How can a small protein grip a surface where oily side chains lie among charged ones? This site on a Pedobacter response regulator mixes aromatic rings and prolines with acidic groups and exposed loop backbone. Covering the nonpolar parts is favorable, but polar groups that lose water need new partners.

Target sequence: MPKHISSTPKIFILDDDHDILNSLTELFKSENFRVSSATDACNLYERLDEFGPDLLLLDVVLKVDNGNRICEELKADSRYSHIPIILMSAIYNFHRQTSSSPVFADDYIDKPFSNDEILEKVLTLLRQD

Starting minibinder: MSLISRLFLKMYRRNPSNFEGFSREDLEWMLEQLKKQASSPKEFRAAFYQVYQAAKKRKAKRKQ

Co-folded model of the target and the binder:
């Protein structure tokens, strides 16, 4: 039994693109993850409390939300600040959305990405814990 | 290099613009606070944002 995995890892995915959500859900389920996903941040904190994810994949550009802002809010909240966050974005938006509010995700990935790229980043962060 | 130092350096290298205007002394102060509060990646992650905000406040007071 791998020494850093004592239970099925849980991943929460927030992205307003249904095709991306479906593809990521299929990938992580095939890797024996439990997966929960959403297309918006409605009731996000309640959903995080109920699901208890080990890692969050968060799209930067959401229809009515800003993934950078959500990441900052989660990192500022002691209930969630321990959860690793990977921000997913087009490279231009990820680098050009810097305002006076800093973003401190645990990793970043530029769209488009391969299954191998995102899986490796997720496993690397989970292995640290 | 210590675990906390490695995690701090990684955070700096990923987004150096987040530390724009920080002096060497500001960064050293942050690292000292993080070493006091964290001994694991999870604890580092949990502490980082508030230490960063404290460092920004400390830096701002030097200019008054």
């Amino acid at each position: 039994m791998p020494k850093h995995i004592s239970s099925t890892p849980k991943i929460f995915i927030l992205d307003d693109d249904h095709d991306i959500l479906n593809s990521l859900t299929e990938l992580f389920k095939s890797e024996n993850f439990r997966v929960s996903s959403a297309t918006d941040a409605c009731n996000l904190y309640e959903r995080l409390d109920e699901f208890g994810p080990d890692l969050l994949l968060l799209d930067v550009v959401l229809k009515v939300d800003n993934g950078n802002r959500i990441c900052e809010e989660l990192k500022a909240d002691s209930r969630y600040s321990h959860i690793p966050i990977i921000l997913m974005s087009a490279i231009y938006n990820f680098h050009r959305q810097t305002s006076s509010s800093p973003v401190f995700a645990d990793d970043y990935i530029d769209k488009p990405f391969s299954n191998d790229e995102i899986l490796e980043k997720v496993l690397t962060l989970l292995r640290q814990d | 290099m210590s675990l906390i130092s490695r995690l701090f350096l990684k955070m700096y290298r990923r987004n150096p613009s987040n530390f724009e205007g920080f002096s060497r002394e500001d960064l050293e102060w942050m690292l000292e606070q993080l070493k006091k509060q964290a001994s694991s990646p999870k604890e580092f992650r949990a502490a980082f944002y508030q230490v960063y905000q404290a460092a920004k406040k400390r830096k701002a007071k030097r200019k008054q």

All structures and outcomes here are computed predictions, not measurements, and real binding may differ. Each trial mutates the binder's best version so far, called the baseline.

Trial 1. Binder Y52, in helix 3, rests against target P102 and F104. What does Y52R do?

Result: The variant is predicted to bind far worse, and no reliable complex emerges. A flexible, charged side chain is probably a poor substitute for a ring against these nonpolar residues.

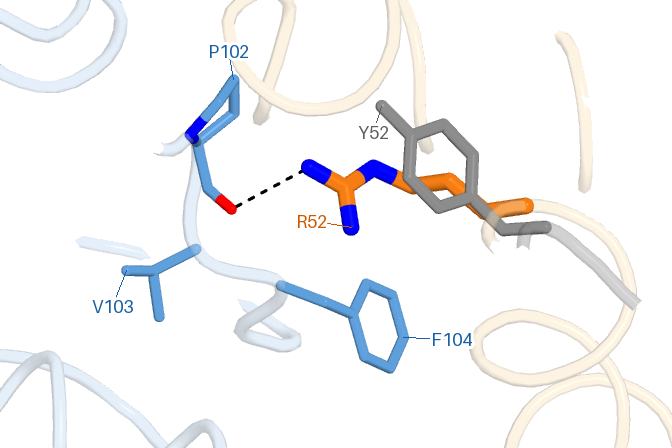
Y52R near target P102, V103 and F104, with the old side chain gray, the new one orange and target residues blue. Throughout, dashed lines are the polar contacts of just the one model drawn; a bond that most other predictions lack is treated as absent in the text.

Trial 2. Binder F48, also in helix 3, contacts target F104. How does F48P fare?

Result: This mutation is predicted to be severely damaging, leaving the binder's placement uncertain. Proline lacks the backbone NH that a helix uses for hydrogen bonding, so it may distort helix 3.

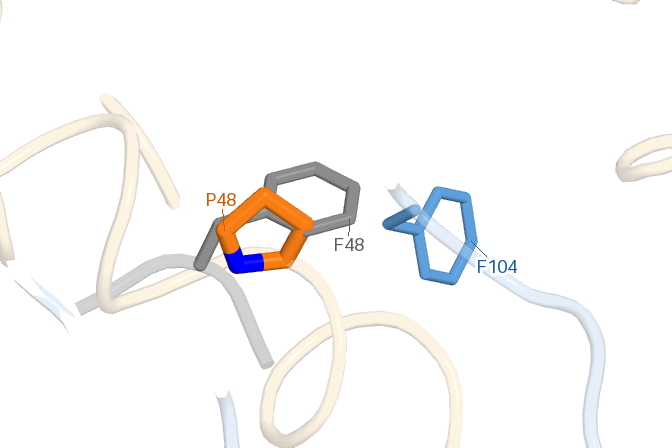
F48P beside target F104.

Trial 3. Binder loop residue F19 touches target F104, A46 meets target S81 and H82, Y49 spans target E72, K75, A76 and F104, and Y52 covers target P102 and F104. What follows from F19L, A46N, Y49L and Y52R together?

Result: The combination is predicted to bind worse. The binder relocates: N46 hydrogen-bonds to target S23 and N115, L49 touches target D19, R52 forms a salt bridge with that aspartate, and L19 has no lasting partner. Losing the aromatic rings around target F104 may release the original arrangement.

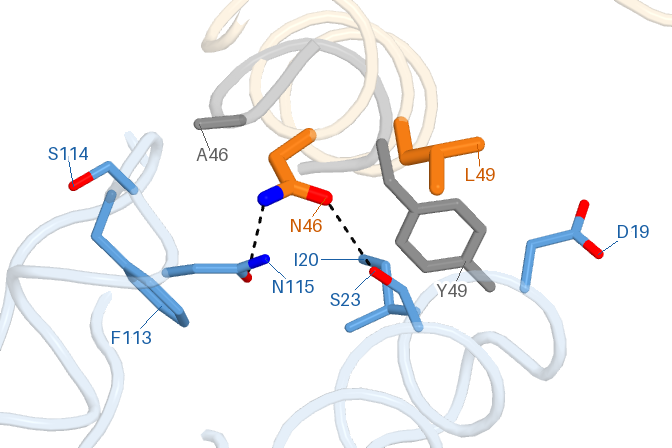
Y49L and A46N near target D19, S23 and N115, with the old binder overlaid on the new pose.

Trial 4. Binder K42, in helix 3, lies against target H82. Does K42R matter?

Result: It is predicted to be advantageous and enters the baseline. R42 still lies against target H82, while binder N18 and F19 lose touch with target F104. Arginine's flat end may suit the histidine ring, but the contacts offer no clear explanation.

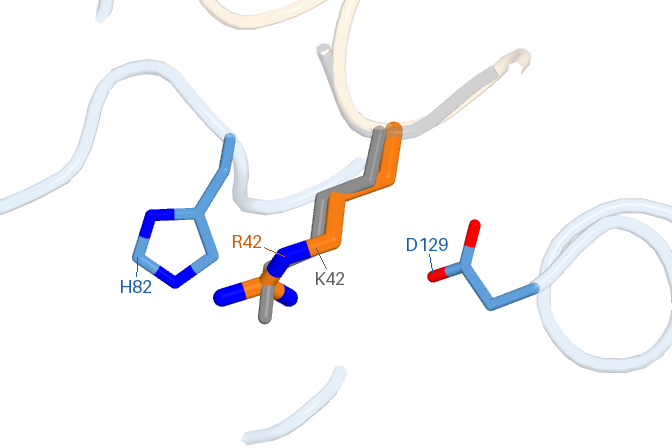
K42R with target H82 and D129.

Trial 5. In binder helix 1, K10 has no stable partner, while R14 pairs with target D107, touches Y108 and bonds to the D106 backbone. Binder loop residue N18 meets target P102 and the V103 backbone, and A46 meets target S81 and H82. What do K10R, R14I, N18L and A46G do together?

Result: The design is predicted to bind better and becomes the baseline. R10 takes over the bonds to target D106 and D107, I14 sits on target Y108, and L18 covers target P102, V103 and F104. G46 keeps the backbone hydrogen bond to target S81. Adding nonpolar contact while preserving the salt bridge plausibly helps, though no single mutation can be credited.

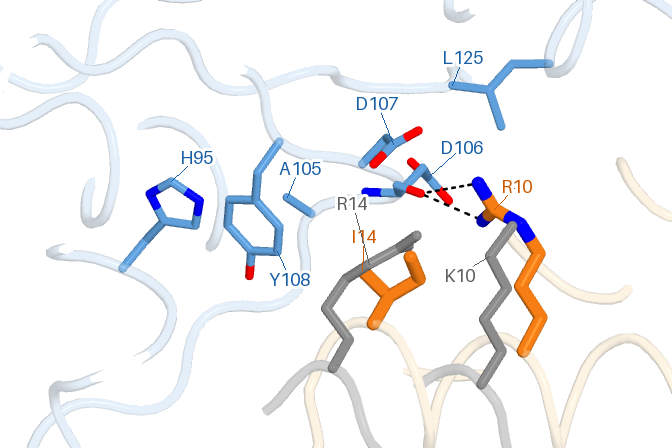
R14I and K10R near target D106, D107 and Y108.

Trial 6. Binder L3 has no consistent contact, P41 touches target Q128, and Q50 grazes target A76. Binder R45 bonds to the target's H82 backbone and lies along H82, P84 and D106. How does the set L3W, P41L, R45L and Q50L compare?

Result: It is predicted to bind far worse, without a dependable pose. Leucine cannot reproduce R45's side-chain hydrogen bond, which is one possible cause among several.

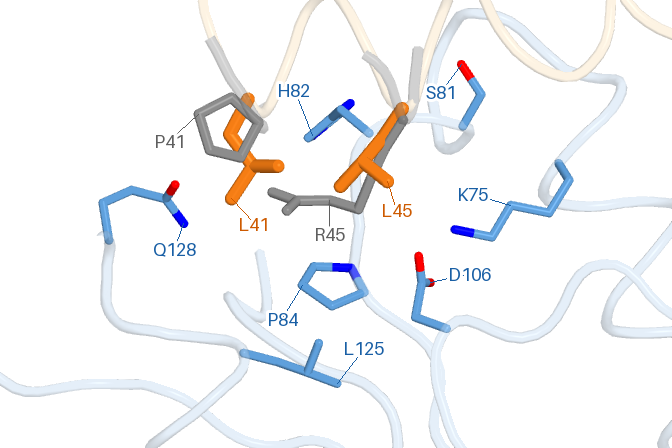
R45L and P41L overlaid on the baseline pose, near target H82, P84, D106 and Q128.

Trial 7. Binder L18 covers target P102, V103 and F104. What happens with L18Y?

Result: Tyrosine is predicted to be highly damaging, and the model cannot place the binder with confidence. Its longer, rigid ring and hydroxyl may not fit against this target loop.

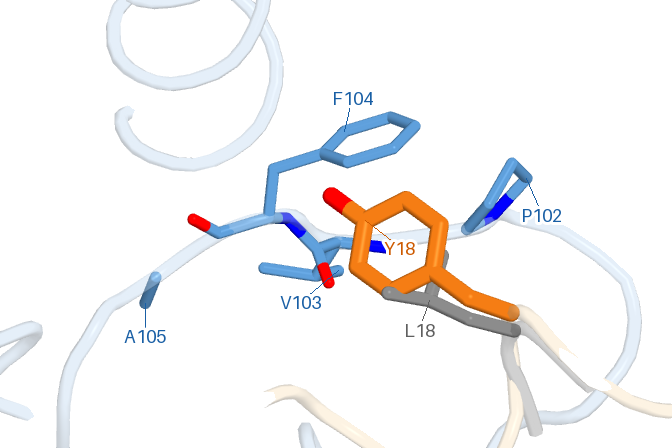
L18Y overlaid on the baseline pose, beside target P102, V103 and F104.

Trial 8. Binder R6, in helix 1, makes no persistent target contact. What is the effect of R6G?

Result: The mutation is predicted to be tolerated, but is not kept. G6 also lacks a partner, and binder N15 loses some contact with target Y108. Position 6 seems to contribute little.

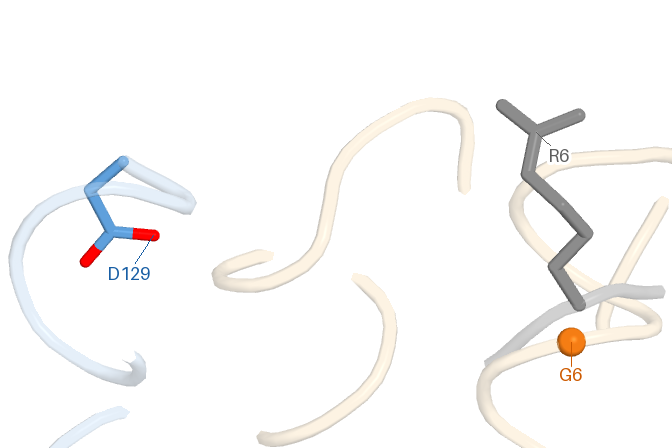
R6G with target D129.

Trial 9. Binder I14 touches target Y108, L18 covers target P102 to F104, and R42 and G46 hydrogen-bond to target H82 and S81, respectively. What if I14R, L18N, R42K and G46A restore the starting residues?

Result: The reverted design is predicted to bind far worse. R14 regains its salt bridge to target D107, N18 bonds to the target V103 backbone without touching F104, and K42 and A46 meet target H82. Only K10R remains, so it apparently cannot sustain the earlier gains alone.

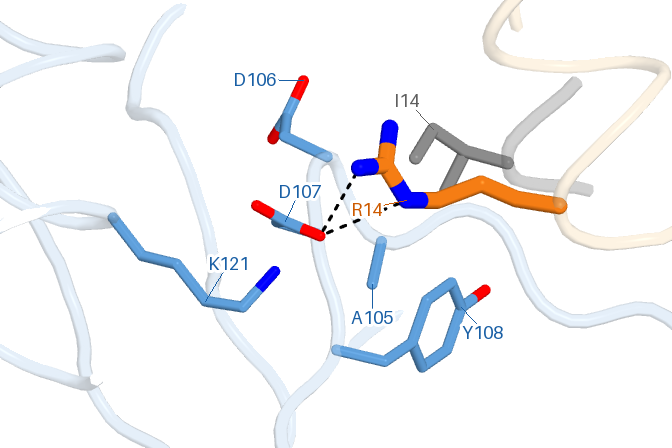
I14R near target D106, D107 and Y108.

Trial 10. Binder Q53, in helix 3, brushes target E72 and F104. How does Q53L fare?

Result: A large loss of binding is predicted, with no trustworthy pose. Such light contacts do not explain it, although a polar side chain may be preferable beside acidic target E72.

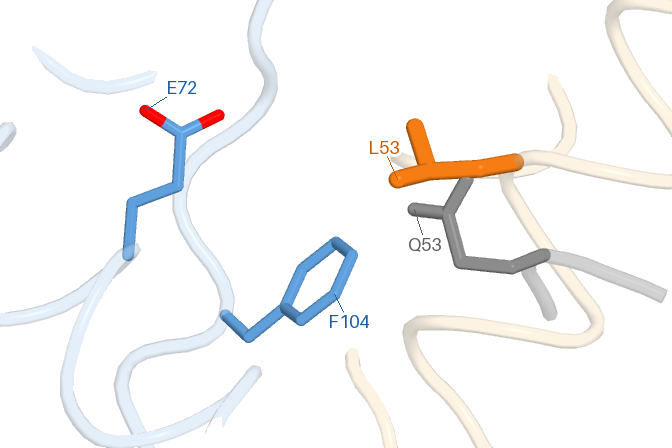
Q53L beside target E72 and F104.

Trial 11. Binder S17 grazes target S99, L18 covers target P102 to F104, and R45 bonds to the target H82 backbone. Binder Y49 hydrogen-bonds to target E72 and lies across K75, A76 and F104. What comes of S17Y, L18N, R45I and Y49H?

Result: Together they are predicted to be very damaging, and the complex is left unresolved. Several parts of the interface probably weaken at once, so the blame cannot be divided.

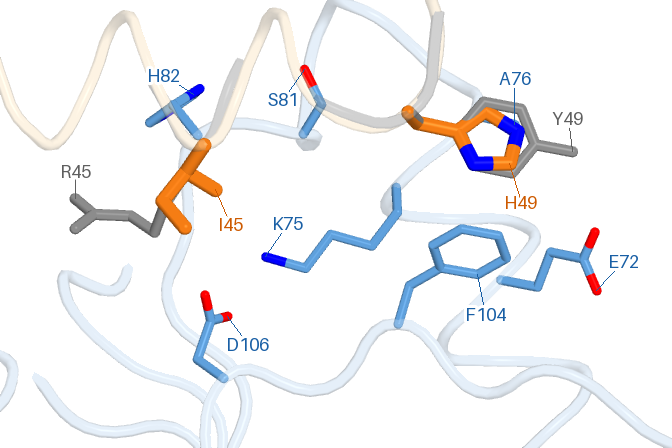
R45I and Y49H overlaid on the baseline pose, near target E72, K75, H82 and F104.

Trial 12. Binder K56, in helix 3, has no regular partner on the target. Does K56R change anything?

Result: Predicted binding is about the same, and the baseline stands. R56 keeps the charge and likewise finds no partner, which probably explains the tolerance.

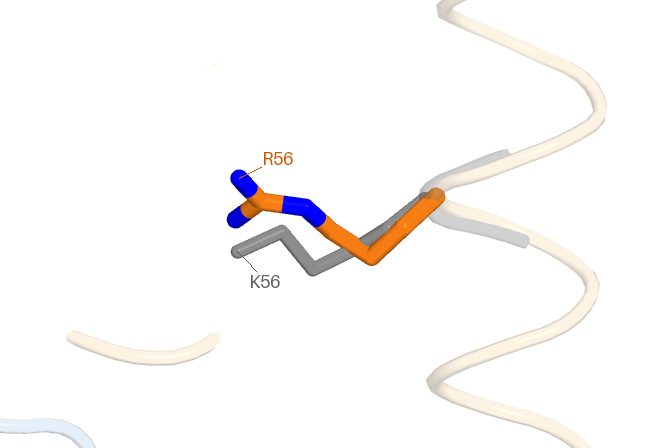
K56R, with no target residue near enough to draw.

Trial 13. Binder R42 lies against target H82 and hydrogen-bonds to it. What does R42A do?

Result: Alanine is predicted to be tolerated, though the baseline keeps R42. A42 only skims target H82, so the arginine contact appears dispensable in this background, despite its earlier advantage over lysine.

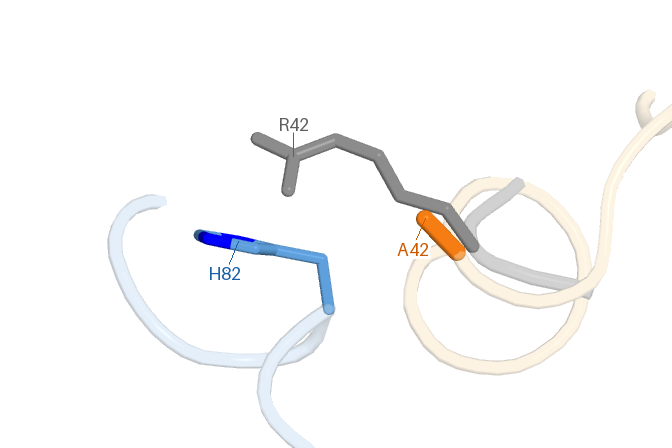
R42A beside target H82.

Trial 14. The ring of binder F48 meets target F104. How does F48A compare?

Result: The variant is predicted to bind better and becomes the baseline. A48 still touches target F104, now joined by binder M11, and binder L7 reaches target Q128. Binder N15 and L18 lose contact with target A105 and V103, respectively. A smaller side chain may let helix 1 settle closer, and alanine, unlike proline, supports a helix.

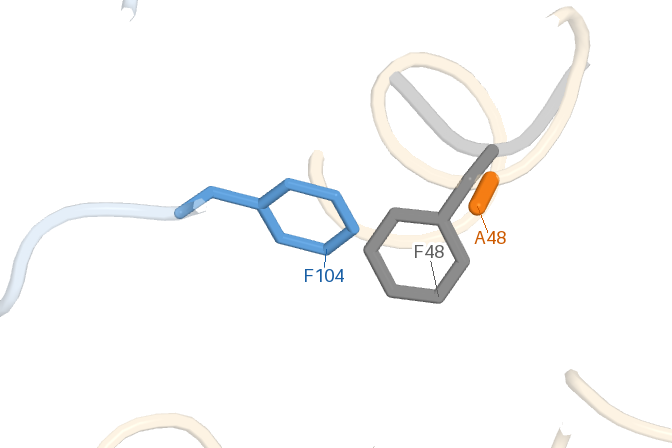
F48A beside target F104.

Trial 15. Binder R6 has no firm contact, S17 skims target P102, P41 touches target Q128, and R45 meets target P84 and bonds to the H82 backbone. What follows from R6K, S17R, P41E and R45M?

Result: This set is predicted to bind far worse. K6 stays unpartnered, R17 gains bonds to the target's Q97 and S100 backbone, and E41 only brushes the region around target Q128. M45 keeps the packing without the hydrogen bond, and binder R10 loses target D106 and D107. These losses may outweigh what R17 adds.

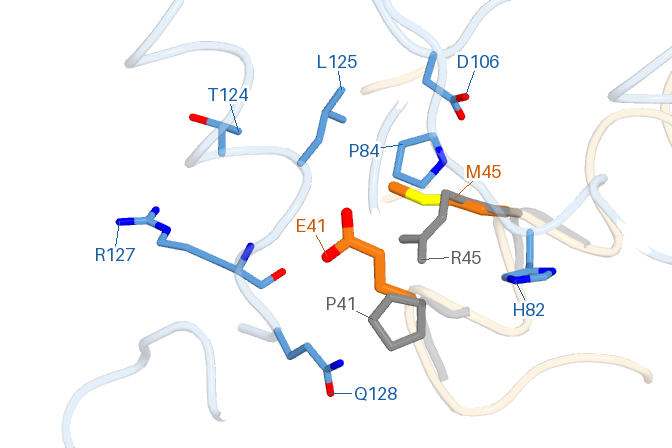
R45M and P41E near target H82, P84, L125 and Q128.

Trial 16. Binder loop residue N15 touches target Y108 and hydrogen-bonds to it. What is the effect of N15Y?

Result: It is predicted to be strongly damaging. Y15 contacts target A105 and Y108 without that bond, and binder L7 leaves target Q128. The bulky ring may shift helix 1.

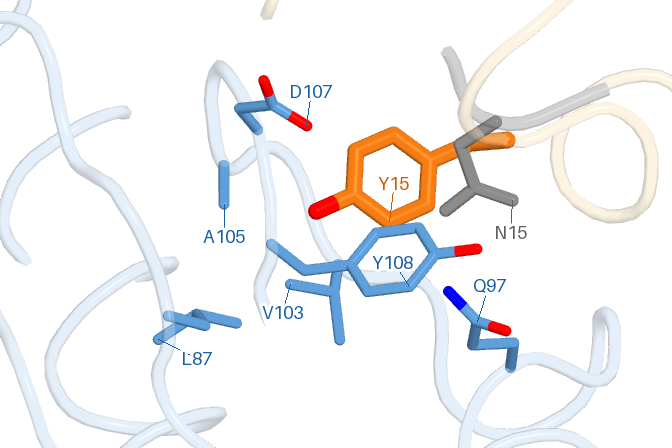
N15Y among target V103, A105 and Y108.

Trial 17. With binder N15 still bonded to target Y108 in the baseline, what does N15W do?

Result: This variant, too, is predicted to bind far worse. W15 touches target L87, V103, A105 and Y108 and bonds to the A105 backbone, but binder L7 and A48 lose target Q128 and F104. Accommodating a large ring seems to cost fit elsewhere.

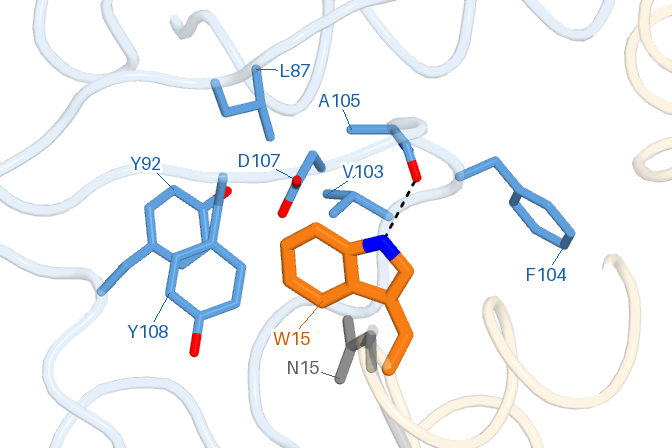
N15W among target L87, V103, A105 and Y108.

Trial 18. How does N15M, replacing the same partner of target Y108, fare?

Result: Methionine is predicted to be tolerated, and the baseline is unchanged. M15 lies against target P102 and Y108 with no hydrogen bond, and binder R10 loses its bond to the target D106 backbone. This suggests that the rings suffer from bulk and rigidity more than from losing asparagine's bond.

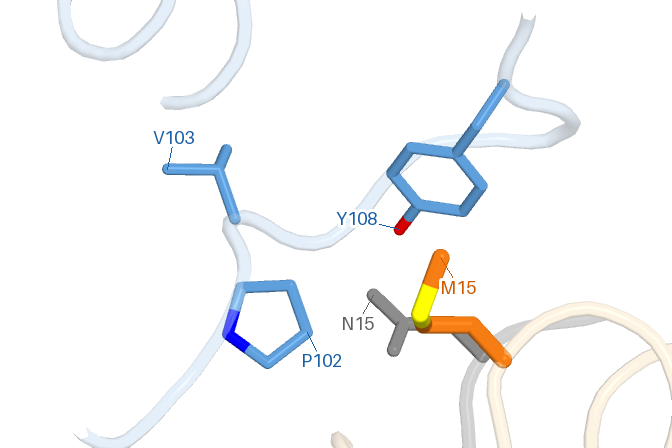
N15M near target P102, V103 and Y108.

Trial 19. Binder R10 bonds to target D106 and D107, R45 to the target H82 backbone, and G46 to target S81, while Q53 now has no lasting contact. What do R10L, R45K, G46H and Q53K do together?

Result: They are predicted to be severely damaging, with no convincing placement on the target. Leucine cannot form R10's salt bridge, and histidine may crowd target S81, but the effects cannot be separated.

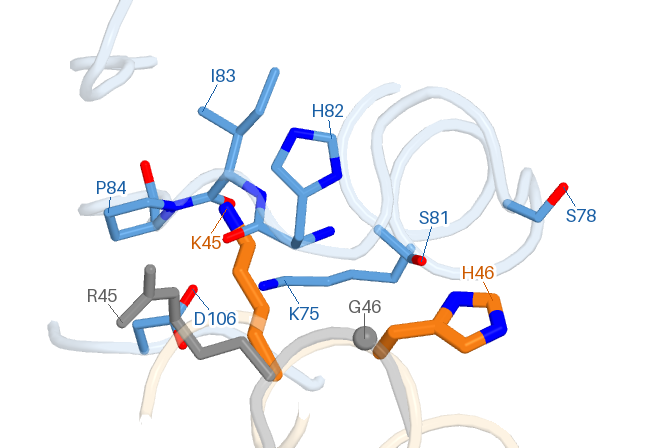
R45K and G46H overlaid on the baseline pose, near target S81, H82, P84 and D106.

The best design carries K10R, R14I, N18L, K42R, A46G and F48A, and is predicted to bind far better than the start.

Final sequence: MSLISRLFLRMYRINPSLFEGFSREDLEWMLEQLKKQASSPREFRGAAYQVYQAAKKRKAKRKQ

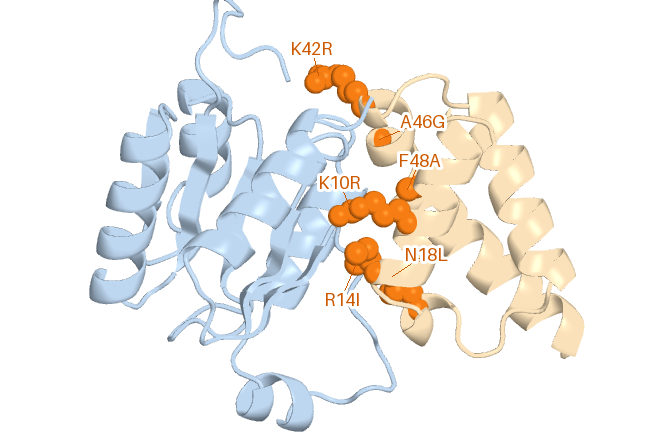
The whole final complex, with the target pale blue, the binder pale orange and side chains that differ from the start as orange spheres.

The predictions favor a binder that surrounds target F104 with well-sized nonpolar groups: M11, L18, a small A48, and the rings of Y49 and Y52. Target Y108 is met by binder I14 and a modest or flexible residue at 15, either asparagine or methionine.

Around this patch, they favor binder R10 reaching target D106 and D107, R45 bonding to the target H82 backbone, and a small residue at 46 beside target S81. The evidence for these positions, as for 14 and 49, comes only from combined mutations. Binder positions 6, 42 and 56 accept the single substitutions tried.

In the binder, the predictions disfavor proline at 48, arginine at 52, large rings at 15, tyrosine at 18 and leucine at 53, along with new contacts gained at the expense of the existing interface.